# Editing a minibinder against phosphohistidine phosphatase SixA

The target is phosphohistidine phosphatase SixA from Commensalibacter.

Target sequence: MSSNAPLTLFILRHGKASDQANTDFDRPLTSRGQQQAIEKGLLLKQRTSSINTILCSEALRTRETLKYLNLDLKQTQIITDKELYLCDPETLLMQIQQVQHAKSILLIGHNPGLHQFAYDLLSRNQSAQDQTIDALSVSFPTCALAEFQFYCKSWSDIRWHQGTLISYHE

Starting binder, 66 residues: MKKSKYRKIRLPKNTSEEEILELMKKYNITGVVPFPKGRLIAIIPEPSTKKDYKDFMREIDRLDDF

Predicted structure:
Amino acid sequence: MSSNAPLTLFILRHGKASDQANTDFDRPLTSRGQQQAIEKGLLLKQRTSSINTILCSEALRTRETLKYLNLDLKQTQIITDKELYLCDPETLLMQIQQVQHAKSILLIGHNPGLHQFAYDLLSRNQSAQDQTIDALSVSFPTCALAEFQFYCKSWSDIRWHQGTLISYHE
Amino acid sequence: MKKSKYRKIRLPKNTSEEEILELMKKYNITGVVPFPKGRLIAIIPEPSTKKDYKDFMREIDRLDDF
């Protein structure tokens, strides 16, 4: 019999990034972006004691967001991947579906794909009258954090419209 | 026969009419439709080049940086 504990997905957009760079890929966080990440790191520590796998875009702003979260990563698998840079929702889903041996994932990425991805995970059974859903539907600003749960045995079973939105923090 | 070859991309909350028109011209967007909660969806027909798609996604990410 499998565990009754759900699979947990944290979806985090990078912090505010500077326009002072030679390429978009190399744009660093602003001081505000760094502070956003520090604050969300504290929030993540309150929400969970561990994150098993982190999927992070290779862009500088997403890698710096991860750095400033200041998480205890001693038992965390960290996967940085260029395929996550400005990718579409389908790519995000496929990457998550390949994760094994993890109960919790933190995904760090970019809009507009990340926002659309989070929206498309919403269960058809979770009401649009939920104010948390309303907030997510409206915007996904820099360093916004969404927490989803899935009652599946494996990440390979995750499908659109099957996630329960547990919390949303702009 | 291929299925529908367009993509739906959520535009930033405060995208102005002028910005929408420039994006439509620049990225071969064939339509913009309403989406719940006051957002707009850009319709991008296939085939989009890998560069055009990435350029569009980059521009939207920057416009949505607030």
């Amino acid at each position: 019999m499998s565990s009754n504990a759900p699979l947990t997905l944290f979806i985090l957009r990078h912090g505010k990034a500077s326009d002072q760079a030679n390429t978009d890929f190399d744009r660093p966080l602003t001081s505000r972006g760094q502070q956003q990440a520090i604050e969300k790191g504290l929030l993540l520590k309150q929400r969970t004691s561990s994150i098993n796998t982190i999927l992070c875009s290779e862009a500088l702003r997403t890698r710096e967001t991860l750095k400033y979260l200041n998480l205890d990563l001693k038992q965390t698998q960290i996967i940085t991947d260029k395929e996550l840079y400005l990718c579409d929702p389908e790519t995000l889903l496929m990457q998550i579906q390949q994760v094994q041996h993890a109960k919790s994932i933190l995904l760090i990425g970019h809009n507009p794909g990340l926002h659309q991805f989070a929206y498309d995970l919403l269960s058809r059974n979770q009401s649009a009258q939920d104010q948390t859903i309303d907030a997510l539907s409206v915007s996904f600003p820099t360093c916004a954090l969404a927490e989803f749960q899935f009652y599946c045995k494996s990440w390979s079973d995750i499908r659109w419209h099957q996630g329960t939105l547990i919390s949303y923090h702009e | 026969m291929k299925k529908s070859k367009y993509r739906k991309i959520r535009l930033p909350k405060n995208t102005s009419e002028e910005e929408i028109l420039e994006l439509m011209k620049k990225y071969n967007i064939t339509g913009v439709v309403p989406f719940p909660k006051g957002r707009l969806i850009a319709i991008i027909p296939e085939p989009s080049t890998k560069k055009d798609y990435k350029d569009f996604m980059r521009e939207i990410d920057r416009l949505d940086d607030f």

All structures and outcomes here are computed predictions that no measurement has verified.

## The first strand and the C-terminus

The first variant, I9V, shortens binder Ile9, which rests against target Pro112. Predicted binding is essentially unchanged. Valine still reaches the proline, so the extra carbon seems dispensable. Edits carry forward only when a variant improves on the baseline, which for now remains the starting design.

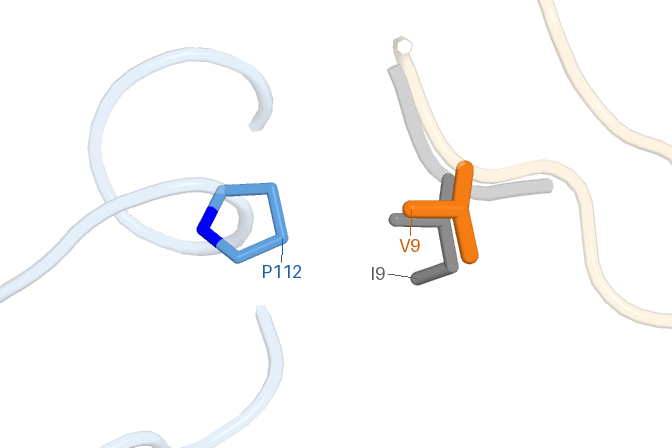
I9V beside target Pro112, with the old side chain in gray, the new one in orange and the target in blue. These views use one predicted model apiece and draw its polar contacts as dashes; some don't hold up in repeat predictions, and the text doesn't count them.

F66Q replaces the binder's terminal phenylalanine, which only grazes target Lys16, Arg32 and Thr142. The edit is predicted to strengthen binding greatly, and this variant becomes the baseline. Gln66 merely brushes Lys16. Elsewhere, binder Arg10 gains a backbone hydrogen bond to target Gln116, while binder Phe35 and Lys37 lose contacts. These shifts do not readily explain so large a gain, though a polar residue may suit a loosely packed chain end better.

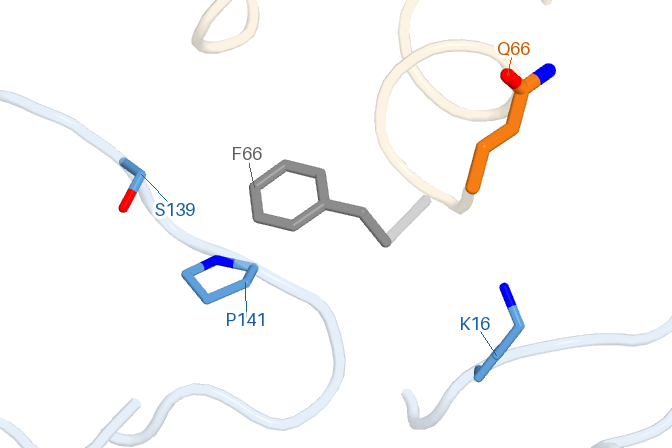
F66Q with target Lys16, Ser139 and Pro141.

Next come R10D, K13R and D64G. Binder Arg10 lies against target His115 and Tyr119 and hydrogen-bonds to Gln116 and Ser137. Binder Lys13 touches target Val138 and Ser139, while binder Asp64 bonds to target Arg13 and Asn111. Predicted binding is much weaker. The new arginine keeps the lysine's contacts, but Asp10 and Gly64 hardly reach the target, making those shortened residues the likelier causes.

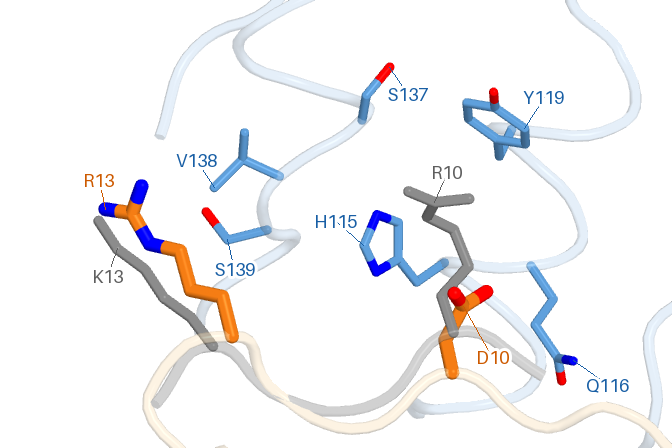
R10D and K13R with target His115, Gln116, Tyr119 and Ser137 through Ser139.

## The second helix and its surroundings

Another variant combines R39N, S48A, K54L and Q66F. Binder Arg39 touches target Val138, Lys54 meets target Tyr85 and Leu86, Gln66 skims target Lys16, and Ser48 has no regular partner. The predicted effect is strongly negative. The binder cannot be placed reliably on the target. Undoing the helpful F66Q edit plausibly contributes, but the other edits may too.

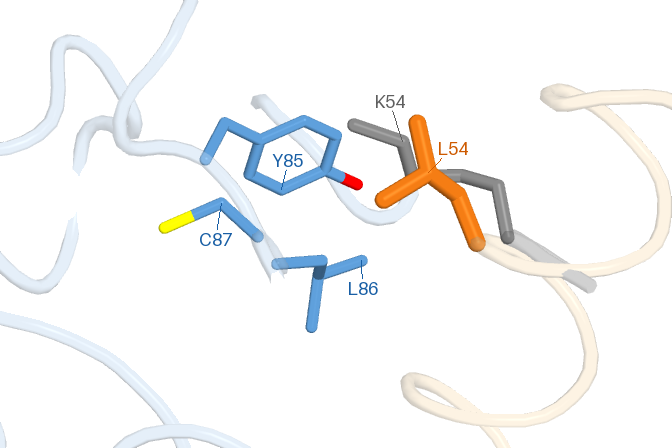
K54L near target Tyr85, Leu86 and Cys87, overlaid on the baseline pose.

K8E, M57H, R58E and R62L arrive together. Binder Lys8 grazes target Gln116, Met57 sits against target Leu86 and Pro112, Arg58 against target Asp24 and Leu86, and Arg62 forms salt bridges with target Asp19 and Asp24. This is expected to be a much weaker binder, and no dependable bound arrangement emerges. Removing two arginines and adding a glutamate beside an acidic patch probably turns attraction into repulsion.

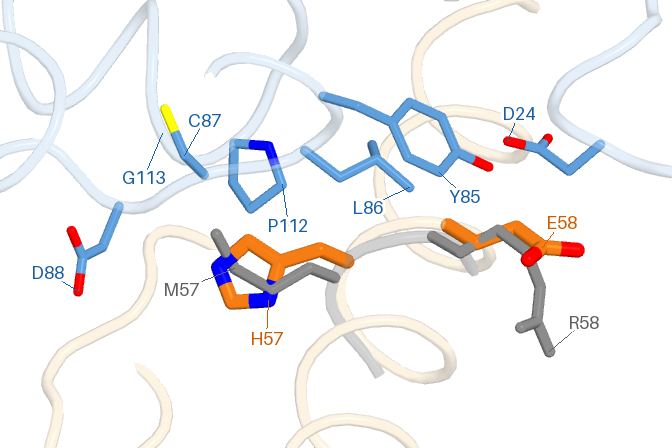
M57H and R58E with target Asp24, Leu86 and Pro112.

The next set is R7T, R39Y and D61G. Binder Arg7 pairs with target Asp88, and Arg39 touches target Val138. Binder Asp61 forms salt bridges with target Arg13 and Arg61 and hydrogen bonds with target His14 and Asn111. The set is predicted to weaken binding sharply. The binder shifts, Thr7 and Tyr39 find no lasting partners, and Gly61 makes only faint contact. Losing a carboxylate held by two arginines is probably costly, although it is not tested alone.

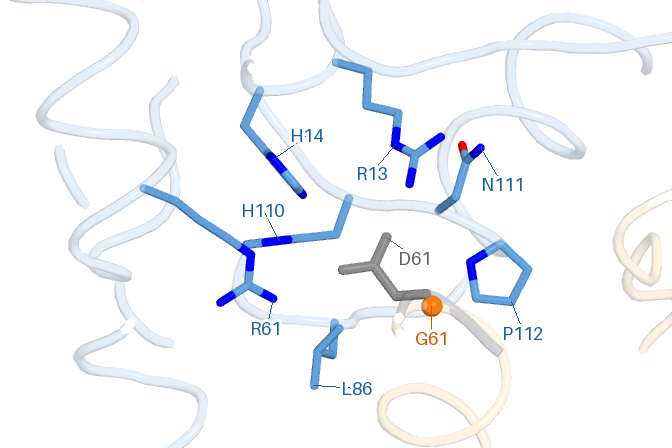
D61G among target Arg13, His14, Arg61 and Asn111.

R58L, I60G and D64Y all fall in the binder's second helix. Arg58 leans on target Asp24 and Leu86, Ile60 on target Pro112, and Asp64 pairs with target Arg13. Predicted binding is far weaker. Leu58 preserves the packing, Gly60 nearly loses it, and Tyr64 trades the salt bridge for packing and a hydrogen bond to target His115. Binder Asp65 also loses its hold on target Ala17 and Thr142. The new contacts apparently cannot compensate, and glycine may loosen the helix.

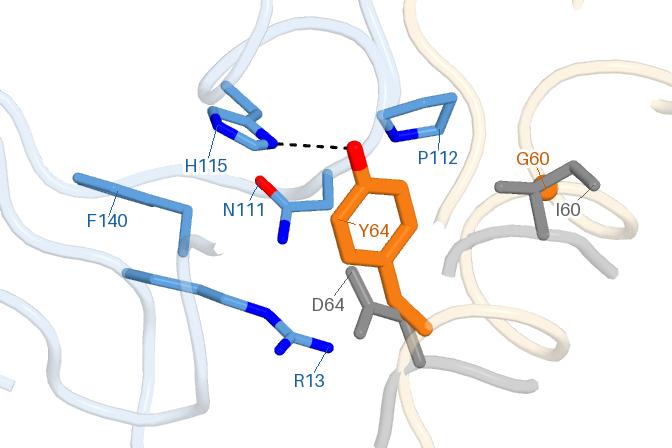
D64Y and I60G with target Arg13, Asn111, Pro112 and His115.

R62E reverses the charge of binder Arg62, which bridges target Asp19 and Asp24 but also lies near the positive target Arg27. The predicted effect is large and negative. Both salt bridges vanish, and Glu62 sits close to the like-charged Asp24. This single edit suggests that the two acids matter more here than the neighboring arginine does.

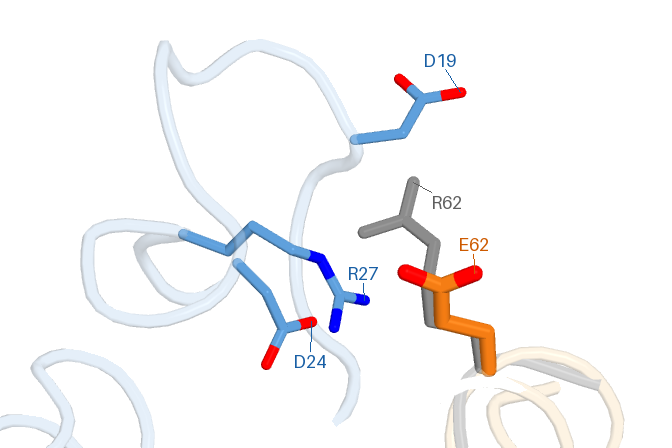
R62E with target Asp19, Asp24 and Arg27.

Of the binder residues changed by F35L, P47L, K54Q and L63E, only Lys54 consistently touches the target, at Tyr85 and Leu86. The variant is expected to be a far weaker binder. Its placement is too uncertain for contacts to explain why. One possibility is that Phe35, Pro47 or Leu63 supports the binder's own fold.

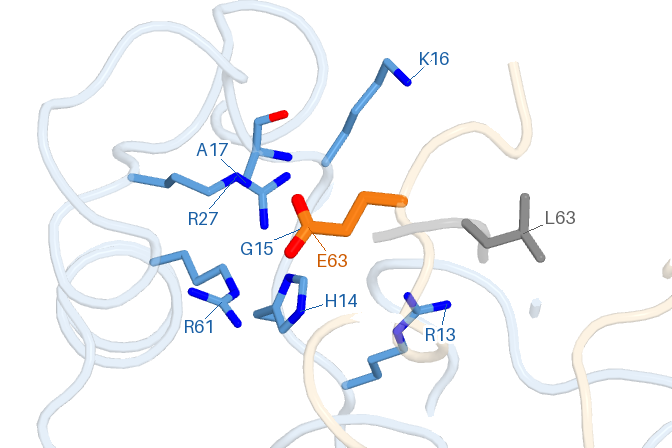
L63E superimposed on the baseline pose, with target Arg13, Lys16, Arg27 and Arg61.

R7F, K54A, M57Q and D65F span much of the interface. Binder Arg7 pairs with target Asp88, Lys54 and Met57 both meet target Leu86, and Asp65 bonds to target Lys16, Ala17 and Arg27. Together they are predicted to weaken binding greatly, leaving no trustworthy model of the complex. Phenylalanine cannot replace either salt bridge, which is one likely reason.

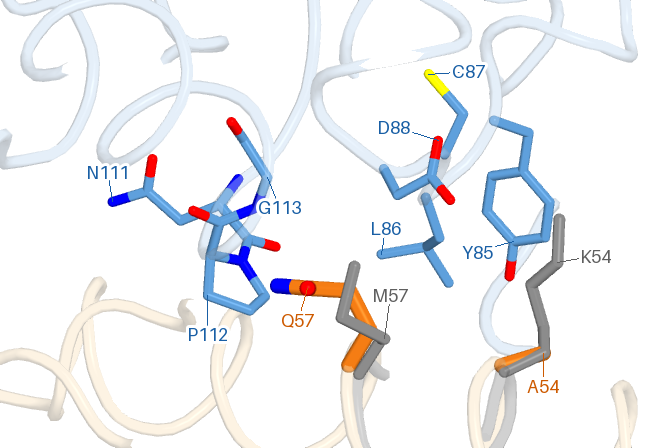
M57Q and K54A laid over the baseline pose, near target Tyr85, Leu86 and Pro112.

## Around target Pro112 and the binder's loops

The following variant carries I9V, A42Q, P45A and M57V. Binder Ile9 and Met57 both touch target Pro112, with Met57 also reaching Leu86, while binder Ala42 and Pro45 have no stable contacts. Predicted binding is stronger, and all four edits enter the baseline. Both valines rest on Pro112, though the Leu86 contact goes. Gln42 hydrogen-bonds to target Gln116, and binder Lys8 gains a salt bridge with target Asp120. These polar links could explain the gain, but no edit can be credited individually.

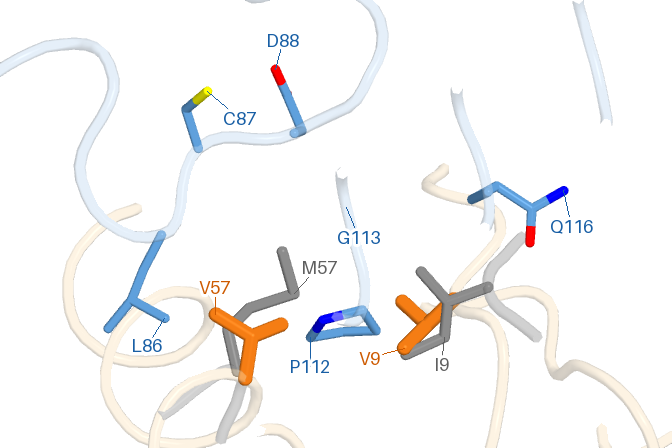
M57V and I9V with target Leu86, Pro112 and Gln116.

K3L changes binder Lys3, a loop residue with no persistent target contact. The predicted effect is neutral, so Lys3 stays. Leucine finds no partner either, as expected for a position away from the interface.

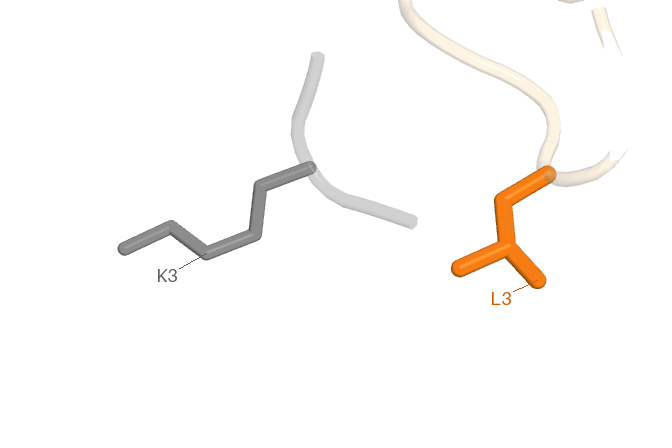
K3L with the old binder overlaid on the new pose and no target residue near enough to draw.

K50R, D61A, R62K and D64K return to the second helix. Binder Lys50 brushes target Glu83, Asp61 and Asp64 share target Arg13, and Arg62 pairs with target Asp19 and Asp24. Predicted binding is much weaker. Arg50 stays marginal, Ala61 makes only glancing contact, neither new lysine engages, and binder Asp65 loses hydrogen bonds. Removing acids from a basic pocket probably hurts, and in this setting lysine does not take over the salt bridges of Arg62.

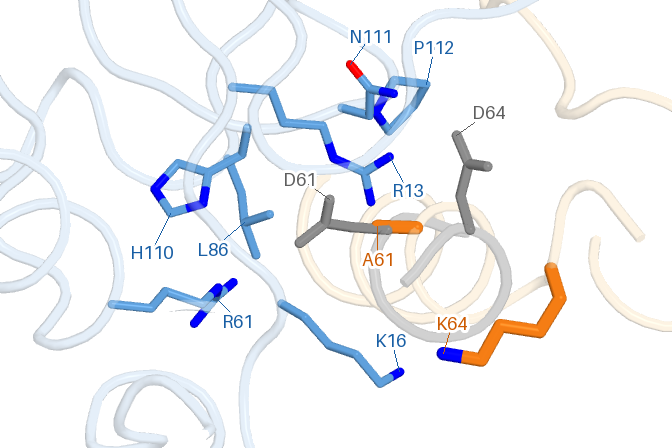
D61A and D64K with target Arg13, Lys16, Arg61 and Asn111.

V9T, P34F, S48P and Q66F are tried together. Binder Val9 touches target Pro112, Gln66 now makes a backbone hydrogen bond to target Lys16, and Pro34 and Ser48 lack steady partners. The predicted effect is strongly negative. Thr9 keeps its contact, but Phe66 loses the hydrogen bond and binder Tyr53 leaves target Asp88. This fits the earlier preference for Gln66, though moving prolines may also distort the loops.

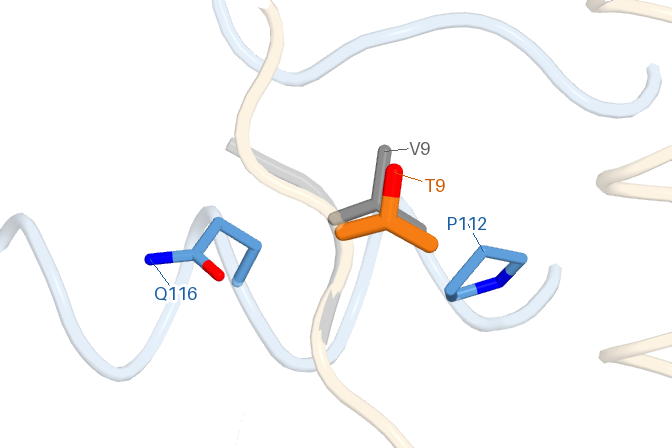
V9T beside target Pro112 and Gln116.

## The flanks at target Leu86 and Tyr119

Next are Y6K, R7K and K54L. Binder Tyr6 has no regular contact, Arg7 pairs with target Asp88, and Lys54 lies against target Leu86 while hydrogen-bonding to the Tyr85 backbone. This is expected to be a stronger binder, and it becomes the baseline. Lys6 remains unengaged, Lys7 keeps the salt bridge, and Leu54 keeps the packing without the hydrogen bond. Binder Asp65 adds packing against target Ala17, but the contacts offer no clear explanation for the gain.

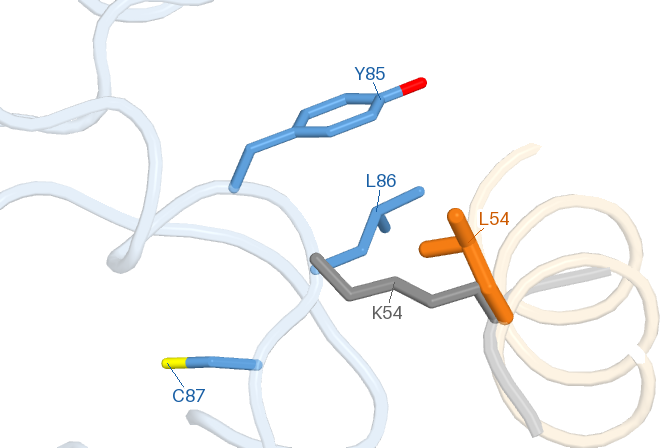
K54L with target Tyr85, Leu86 and Cys87.

R10I, R39L and D65W put hydrophobic side chains in place of charged ones. Binder Arg10 lies along target His115, Gln116 and Tyr119 and bonds to the Ser137 backbone. Binder Arg39 touches target Val138, and Asp65 holds target Ala17 and Arg27. The edits are predicted to weaken binding severely. Ile10 and Leu39 still pack, but the links to Ser137, Ala17 and Arg27 disappear, and binder Asp61 loses its hydrogen bonds. Bulky Trp65 may be disturbing the neighboring polar network.

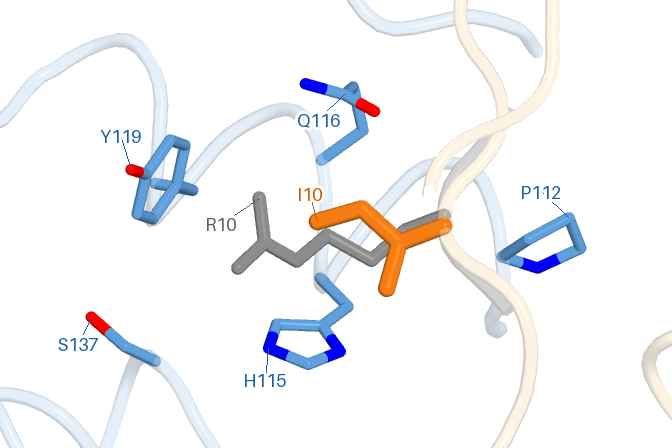
R10I with target His115, Gln116, Tyr119 and Ser137.

L54K restores lysine where binder Leu54 rests on target Leu86. Predicted binding is about the same, and the baseline keeps Leu54. Lysine regains the Tyr85 hydrogen bond and also packs against Leu86, so either side chain seems adequate. The earlier gain therefore more likely involves Y6K, R7K or both.

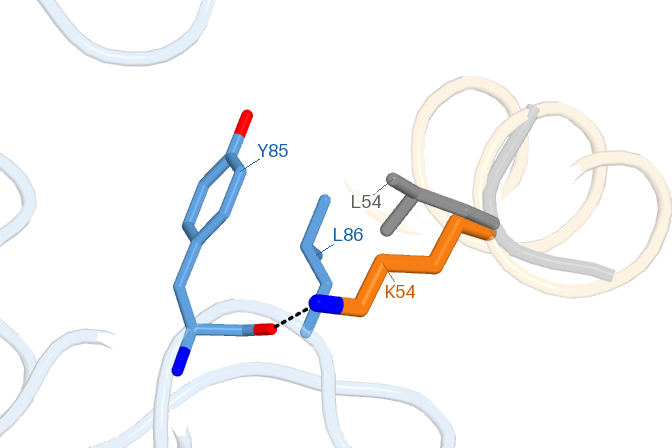
L54K beside target Tyr85 and Leu86.

R10Y alters only binder Arg10, with its packing on target His115, Gln116 and Tyr119 and its hydrogen bonds to Gln116 and Ser137. The predicted effect is negative. Tyrosine preserves the packing but neither hydrogen bond, suggesting that arginine's reach and polar tip supply something bulk alone does not.

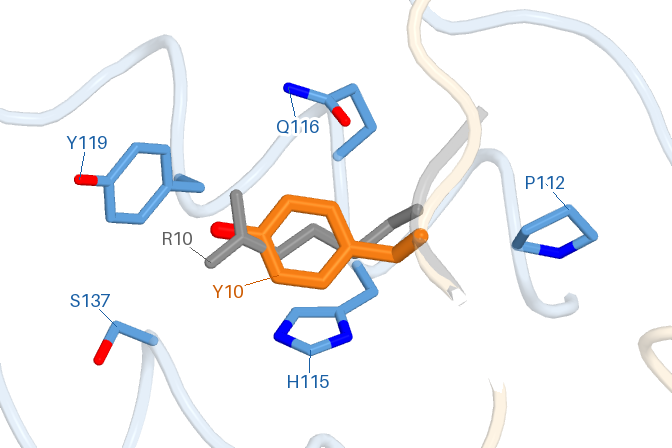
R10Y with target His115, Gln116, Tyr119 and Ser137.

Y53N, I60K and D65W change binder Tyr53, which touches target Asp88, Ile60, which touches target Pro112, and Asp65, which bonds to target Lys16, Ala17 and Arg27. The variant is expected to be a much weaker binder, with no reliable placement. Lost packing, a charge beside the proline and the missing carboxylate could each contribute.

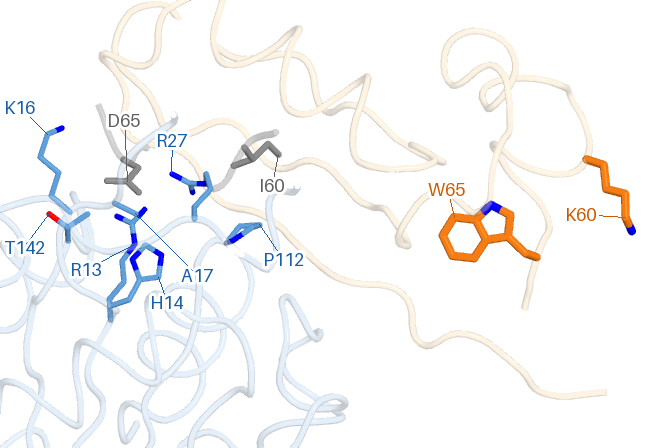
D65W and I60K overlaid on the baseline pose, with target Lys16, Ala17, Arg27 and Pro112.

## The whole interface

The best design carries Y6K, R7K, I9V, A42Q, P45A, K54L, M57V and F66Q. Its interface is modelled with confidence, and predicted binding is far stronger than at the start.

Final sequence: MKKSKKKKVRLPKNTSEEEILELMKKYNITGVVPFPKGRLIQIIAEPSTKKDYLDFVREIDRLDDQ

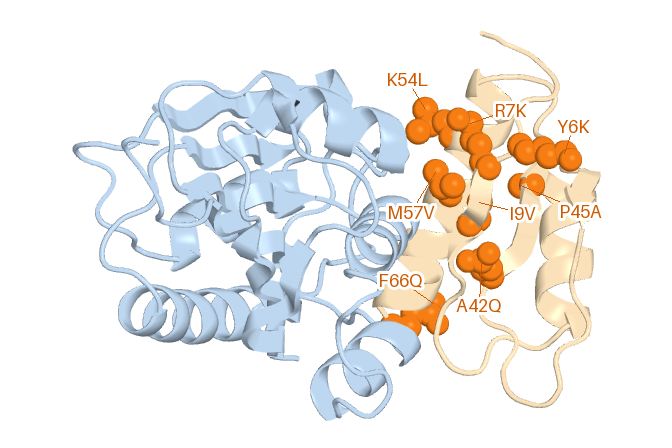
The final complex, with the target in pale blue, the binder in pale orange and side chains that differ from the start as orange spheres.

The predictions favor a helix that matches the target's charges. Binder Asp61, Asp64 and Asp65 supply acids to the region around target Arg13, Arg27 and Arg61, although they are only ever edited alongside other residues. Binder Arg62 supplies a positive charge to target Asp19 and Asp24, a preference supported by a single edit.

Beside that network, the favored design places aliphatic side chains at binder positions 9, 57 and 60 around target Pro112, with valine sufficient at the first two. Either leucine or lysine at position 54 covers target Leu86. On the flanks, it keeps Arg10 for both packing and hydrogen bonding, positive residues at 7 and 8 for target Asp88 and Asp120, and Gln42 for target Gln116.

The predictions argue against stripping the helix of its acids, reversing the charge at binder position 62, trading Arg10 for a side chain that only packs, or ending the chain with phenylalanine in place of glutamine.